Side-chain replacements in a minibinder against the bacterial ATP synthase epsilon chain

The target was the bacterial ATP synthase epsilon chain: MATLPFTLVSPEKVLFDQEVSMVVIPGLEGDIGVLPHHAPLLTLLRPGVVTIYEEEKVLVRIFVDGGFSEVTSERCVALITEGKPLKALDKATLEIEIKNLLEDVADSKTPEERKKANQDLEIARVKLMEIVSHQKRA

The starting binder was: MSKERREEFIKILKEIKKALDEEKVEEIKKKGKELVKVASEEYFDAVDRLQRALEFIVESGNLPEEIKKAAAKYAKKEIDGMLKKAEEEEQ

Co-folded model of the target and the binder:
Amino acid sequence: MATLPFTLVSPEKVLFDQEVSMVVIPGLEGDIGVLPHHAPLLTLLRPGVVTIYEEEKVLVRIFVDGGFSEVTSERCVALITEGKPLKALDKATLEIEIKNLLEDVADSKTPEERKKANQDLEIARVKLMEIVSHQKRA
Amino acid sequence: MSKERREEFIKILKEIKKALDEEKVEEIKKKGKELVKVASEEYFDAVDRLQRALEFIVESGNLPEEIKKAAAKYAKKEIDGMLKKAEEEEQ
Repeated sequence: MATLPFTLVSPEKVLFDQEVSMVVIPGLEGDIGVLPHHAPLLTLLRPGVVTIYEEEKVLVRIFVDGGFSEVTSERCVALITEGKPLKALDKATLEIEIKNLLEDVADSKTPEERKKANQDLEIARVKLMEIVSHQKRA
Repeated sequence: MSKERREEFIKILKEIKKALDEEKVEEIKKKGKELVKVASEEYFDAVDRLQRALEFIVESGNLPEEIKKAAAKYAKKEIDGMLKKAEEEEQ
């Protein structure tokens, strides 16, 4: 089975660094499936899920806050702001965070504060949406 | 954009590109800030994308060199695109 090296890094640390069968990255214009020998690509990443496959099974899903990726025929590197396994995100905690962020937006006193709060709110909402979409049933 | 402002924009882009090749983090940070001040509105999106990559490089002092080179490669892609556009307008 053909594989490619995939490295997922934040400025502080390497989050994932293994040979994989495929990785799906959240490109700005849509999800990009990366297989061995993919055409070269440099792209921005939106907040979303990196899905890592071993053979035809999902090995892990990692939520990333955004970043960018270099894809070559021989490797894929995703350079991100922050990332966490999707399973490690807690729905109840995110619902509380979203509520607090809505208050922060309402209470913001400068355009810069409002922009920051809205960005954080967008990321938290995407996190919640991804958790819900990957729940199979109650 | 005035001729003088365009010339300064091009100069700063080339200086950032050189600083990326030489891995001069402090110069990258300084020139990145200077670039924002001279950019005309038509370059704001490209400058913003470049700034995100430069910020990653500045903050990632502990990462392996091949990873930093990936960020630098993305930064140079944005620089080269802006240089091509700006230099064509100069002619």

Every structure, and every gain, loss or tie described here, was computed rather than measured.

Round 1 tried K73->M, which scored below the starting design. K73, on binder helix 4, had formed a salt bridge with target E70. Methionine has no charge to offer, and the variant could not be placed reliably, suggesting that the bridge helped position this binder.

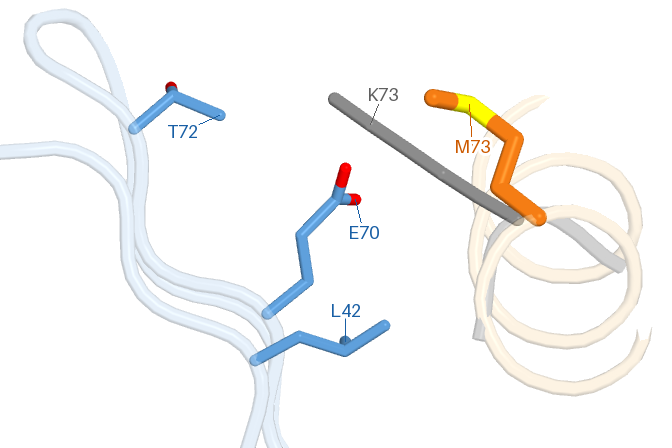
K73->M near target L42, E70 and T72, with the old side chain gray, the new one orange and target residues blue. Only one of the repeated predictions is pictured each time, with dashes for its possible hydrogen bonds; only those that persist from model to model count as bonds in the text.

In round 2, I67->N + A70->I scored about level with the start. On helix 4, N67 kept target L79 but gave up T7, V9 and V77, while I70 reached target E70, V77 and L79, where alanine had made little contact. Loss and gain may have cancelled, and neither replacement was kept.

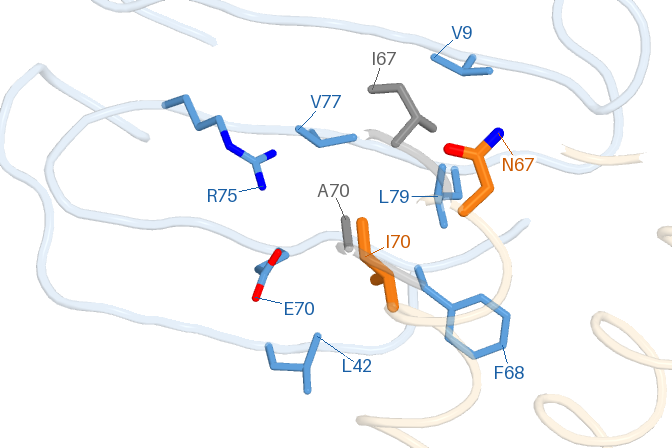
I67->N + A70->I near target V9, E70, V77 and L79.

Round 3 made Y74->F, which was far superior by the score and became the working design. Both rings, projecting from helix 4, lay against target L42, L44 and F68. Phenylalanine lacks only the hydroxyl, a polar group that was probably costly on this nonpolar patch. Elsewhere, binder D45 gained a salt bridge with target K115.

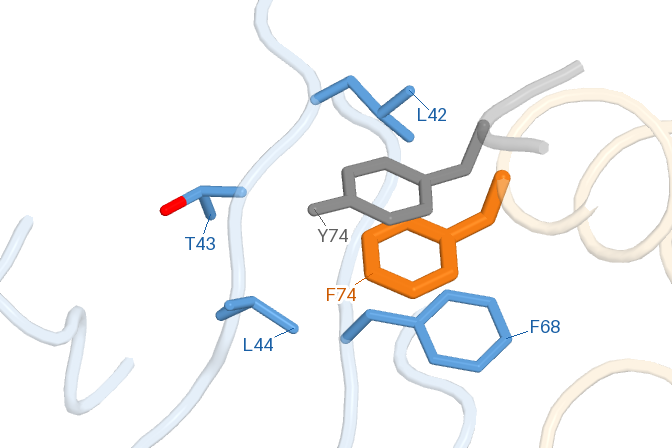
Y74->F against target L42, L44 and F68.

With I67->L, round 4 scored far below the working design. Leucine kept target V9 and V77 but traded L79 for T7, and binder L63 lost target P11. These isomers are similarly hydrophobic, so shape may have mattered, though the contacts hardly explained so large a drop.

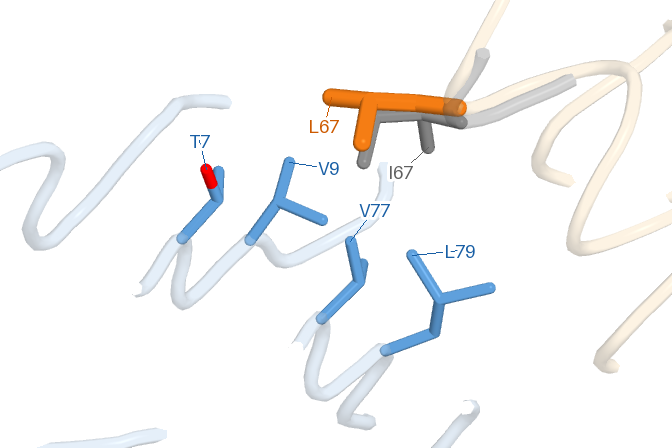
I67->L among target T7, V9, V77 and L79.

Round 5 combined A53->L + F56->I on helix 3 and was far inferior by the score. A53 had touched target F68, while F56 had spanned target V9, S10, P11, F68 and L79. No dependable binding arrangement emerged, and either replacement could have been responsible.

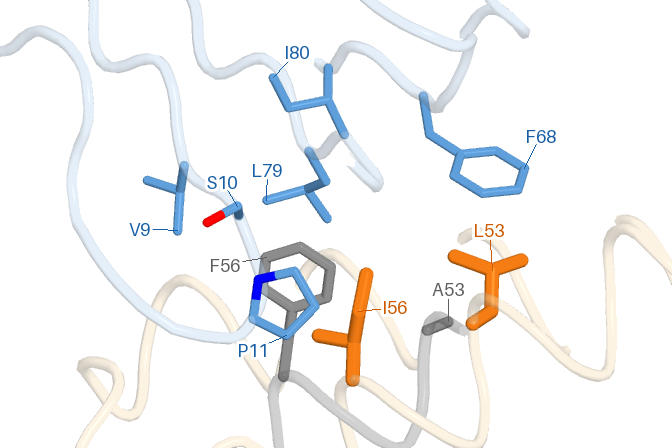
A53->L + F56->I near target V9, P11, F68 and L79.

F56->L alone, in round 6, scored far below the working design. Again the binder's placement was uncertain. Leucine is hydrophobic too, so this site apparently needed something more, perhaps the broad, flat face of the ring.

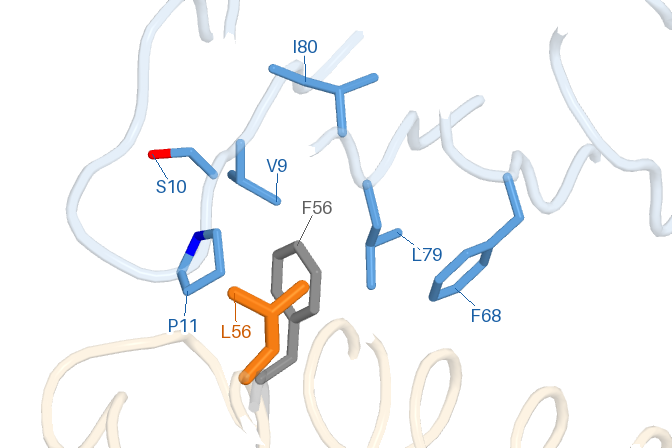
F56->L laid onto the earlier design's pose, near target V9, P11, F68 and L79.

Round 7 tested F74->V and roughly tied with the working design, so F74 stayed. Valine held target L42 and F68 but not L44. That a small nonpolar residue served as well suggested that round 3 had owed its gain to removing the hydroxyl, with no special need for a ring.

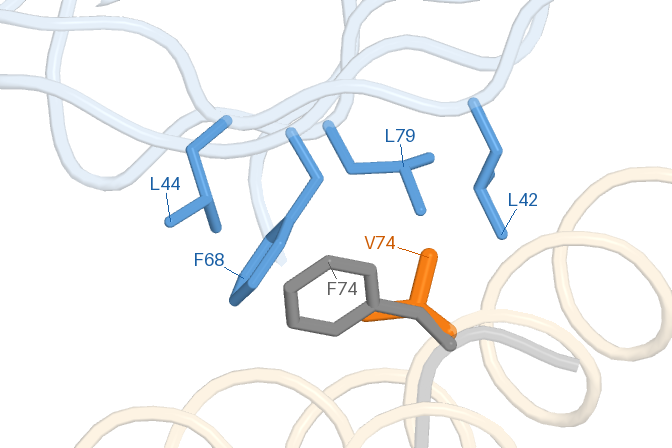
F74->V beside target L42, L44, F68 and L79.

In round 8, F44->Y left the score essentially unchanged and was not adopted. Neither residue at this helix 3 position touched the target consistently, so the added hydroxyl presumably had little to help or disturb.

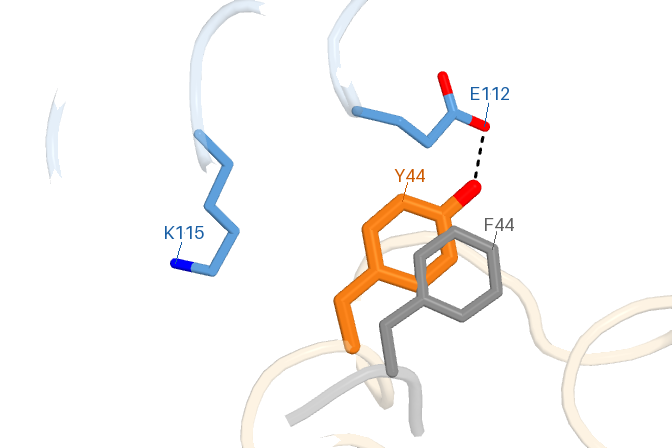
F44->Y near target E112 and K115.

Round 9, F56->M, was far inferior by the score. The ring's contacts around target P11 and L79 gave way to an uncertain pose. A flexible nonpolar chain seemed no better a substitute for phenylalanine than a branched one.

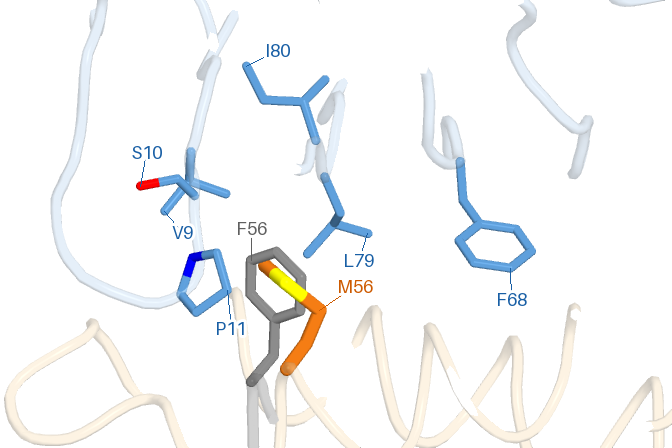
F56->M near target V9, P11, F68 and L79.

Round 10 introduced A70->L, which scored above the working design and was carried forward. Alanine had touched only target E70, whereas leucine also reached V77 and L79, probably covering nonpolar strand surface that a methyl group left open. Binder F44 also met target K115, and binder R52 gained a hydrogen bond to the backbone of target D65.

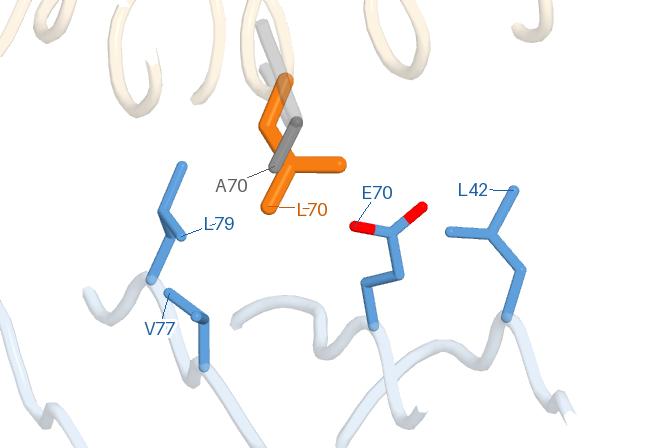
A70->L against target E70, V77 and L79.

E55->A, in round 11, was superior by the score and joined the working design. Both side chains rested on target P11 from helix 3, so the contacts gave no clear reason. Possibly a methyl group suited the nonpolar proline ring better than a carboxylate did.

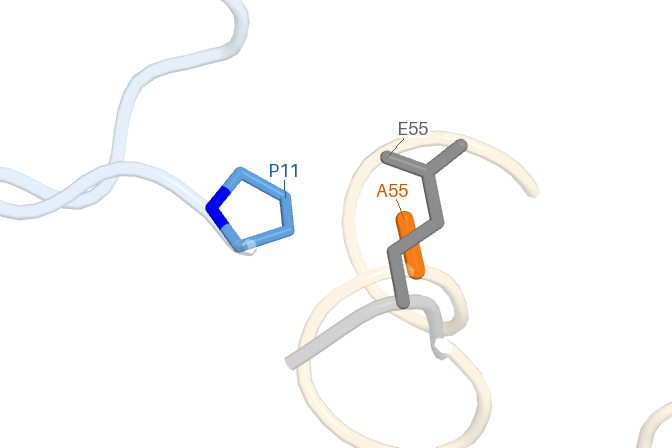
E55->A beside target P11.

Round 12 put S60->F in a binder loop and scored on a par with the working design. Serine had only grazed target P11, while phenylalanine lay against P11 and E12. The added contact brought no predicted benefit, and serine remained.

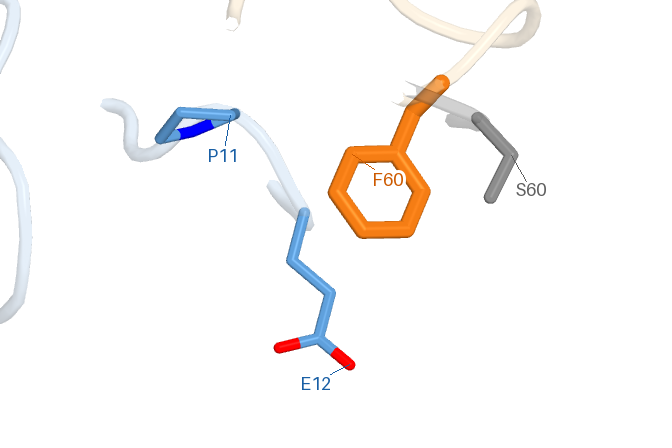
S60->F near target P11 and E12.

In round 13, F56->S scored far below the working design. The ring had covered target V9, S10, P11, L79 and I80, whereas serine scarcely reached P11 and L79. So small and polar a residue likely left a gap in the interface.

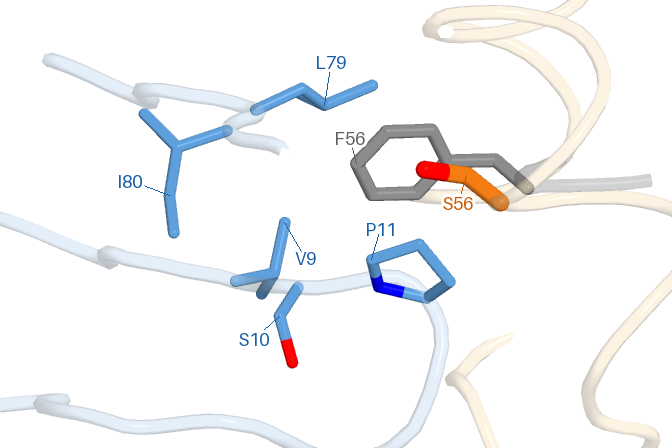
F56->S near target V9, S10, P11, L79 and I80.

Round 14 paired D45->Q + L70->Y, and the result was far inferior by the score. Q45, on helix 3, lost the salt bridge to target K115. Y70 kept target V77 and L79 and hydrogen-bonded to R75, but left E70. The pose shifted, and binder F44, D48 and R49 lost contacts too. Lost charge and added bulk were both plausible causes.

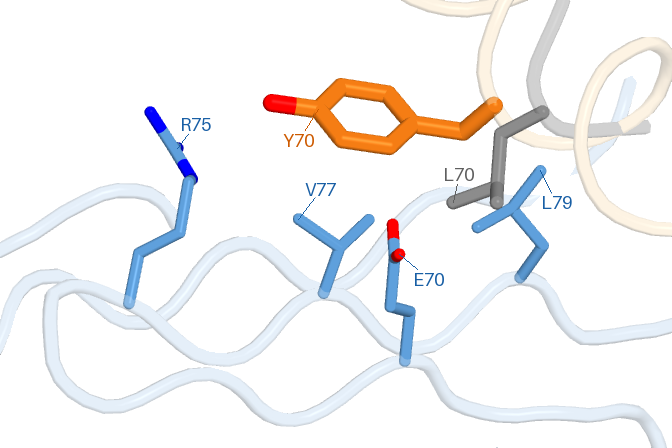
L70->Y beside target E70, R75, V77 and L79.

R52->S + K73->M, in round 15, scored about even with the working design and was not retained. On helix 3, S52 touched target F68 in place of arginine's hydrogen bonds to D65 and T81. M73 exchanged the salt bridge with target E70 for contact with L42. Since K73->M had hurt in round 1, its cost apparently depended on context, whether the improved interface or the accompanying serine.

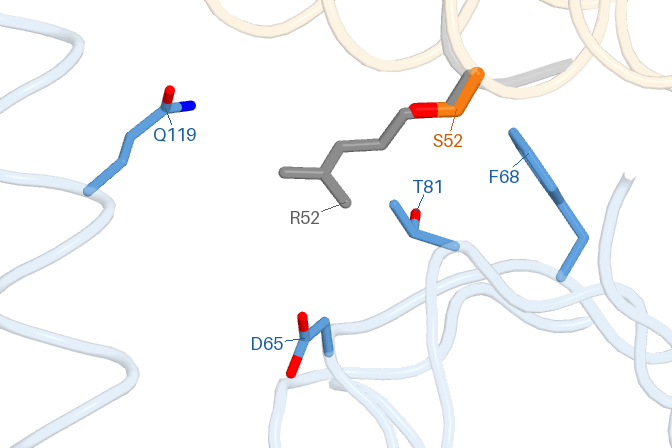
R52->S near target D65, F68 and T81.

Round 16 made L70->K, which scored far below the working design. Lysine formed a salt bridge with target E70 and still touched V77 and L79, but binder F44 and D45 lost target K115, and binder R49 lost target F68. The new bridge probably could not repay those losses and the cost of a charge on nonpolar surface.

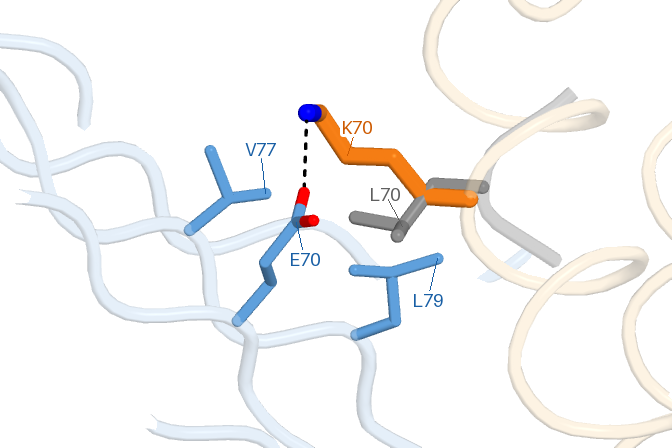
L70->K against target E70, V77 and L79.

In round 17, F56->Y + L70->Y was far inferior by the score. The binder took a different pose, with Y56 leaving target P11 and hydrogen-bonding to target E70, and Y70 moving to target G66, G67 and F68. The original arrangement may have had no room for the tyrosines, though neither was tested alone.

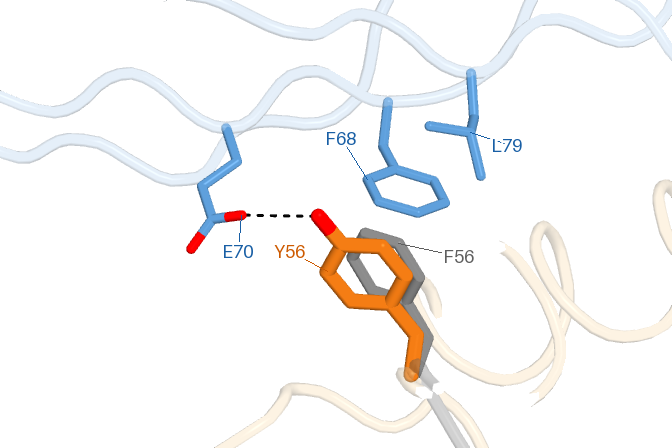
F56->Y near target F68, E70 and L79, with the old binder laid onto the new pose.

Round 18 brought R49->L + S60->G, which scored above the working design, and both were kept. On helix 3, arginine had touched target L44 and F68, and leucine retained F68. Glycine, like serine, only brushed target P11. An uncharged neighbor may have suited F68, or glycine may have eased the binder's loop, but the effects could not be separated.

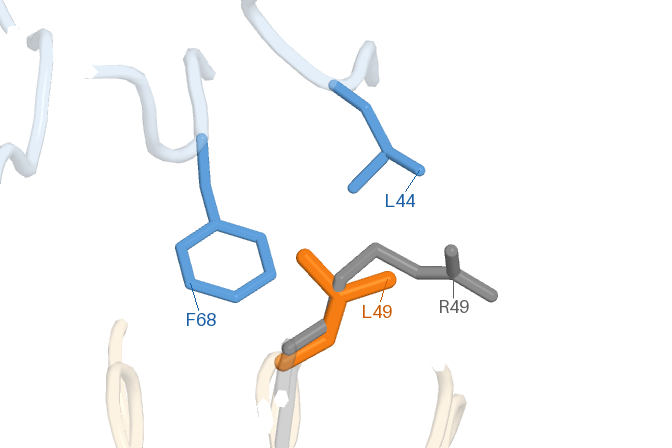
R49->L beside target L44 and F68.

Round 19, R52->M + I67->V, was inferior by the score. M52 lay against target G67 and F68 but lost the hydrogen bond to the backbone of D65. V67 touched target V9 as isoleucine had, and binder D48 gained a salt bridge with target K115. Round 15 had tolerated losing that hydrogen bond, so its loss alone was a doubtful explanation.

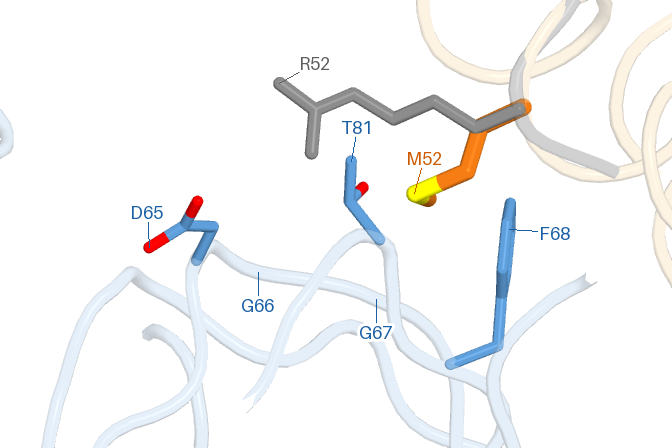
R52->M near target D65, G67 and F68.

The best design was therefore that of round 18, which carried R49->L + E55->A + S60->G + A70->L + Y74->F. It scored far above the start and had a confidently predicted interface.

Its sequence was: MSKERREEFIKILKEIKKALDEEKVEEIKKKGKELVKVASEEYFDAVDLLQRALAFIVEGGNLPEEIKKLAAKFAKKEIDGMLKKAEEEEQ

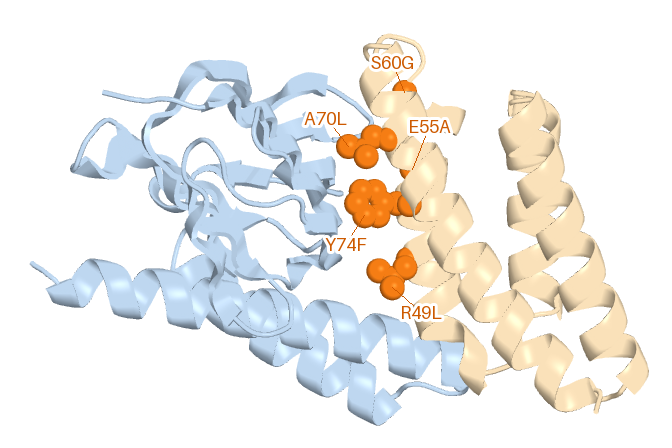
The final complex, with the target pale blue, the binder pale orange and side chains differing from the start as orange spheres.

The predictions favored a binder whose helices 3 and 4 laid well-fitted nonpolar side chains across the target's strands. Binder position 56 needed phenylalanine, covering target V9, S10, P11, L79 and I80, and every variant without it scored far lower. Position 70 did best with leucine against target V77 and L79. Position 74 accepted phenylalanine or valine over target L42 and F68, position 55 preferred alanine to glutamate beside target P11, and nothing tried improved on isoleucine at 67. Binder L49 and G60 were favored as a pair.

Around this core, binder D45, E66 and K73 formed modelled salt bridges with target K115, R75 and E70, respectively, and binder R52 hydrogen-bonded to the target backbone, though such links were not always essential. The predictions argued against tyrosine at 74, lysine at 70 and leucine at 67, and less directly against tyrosine at 56 or 70. They favored preserving the fit of the nonpolar core over adding a hydrogen bond or salt bridge that disturbed it.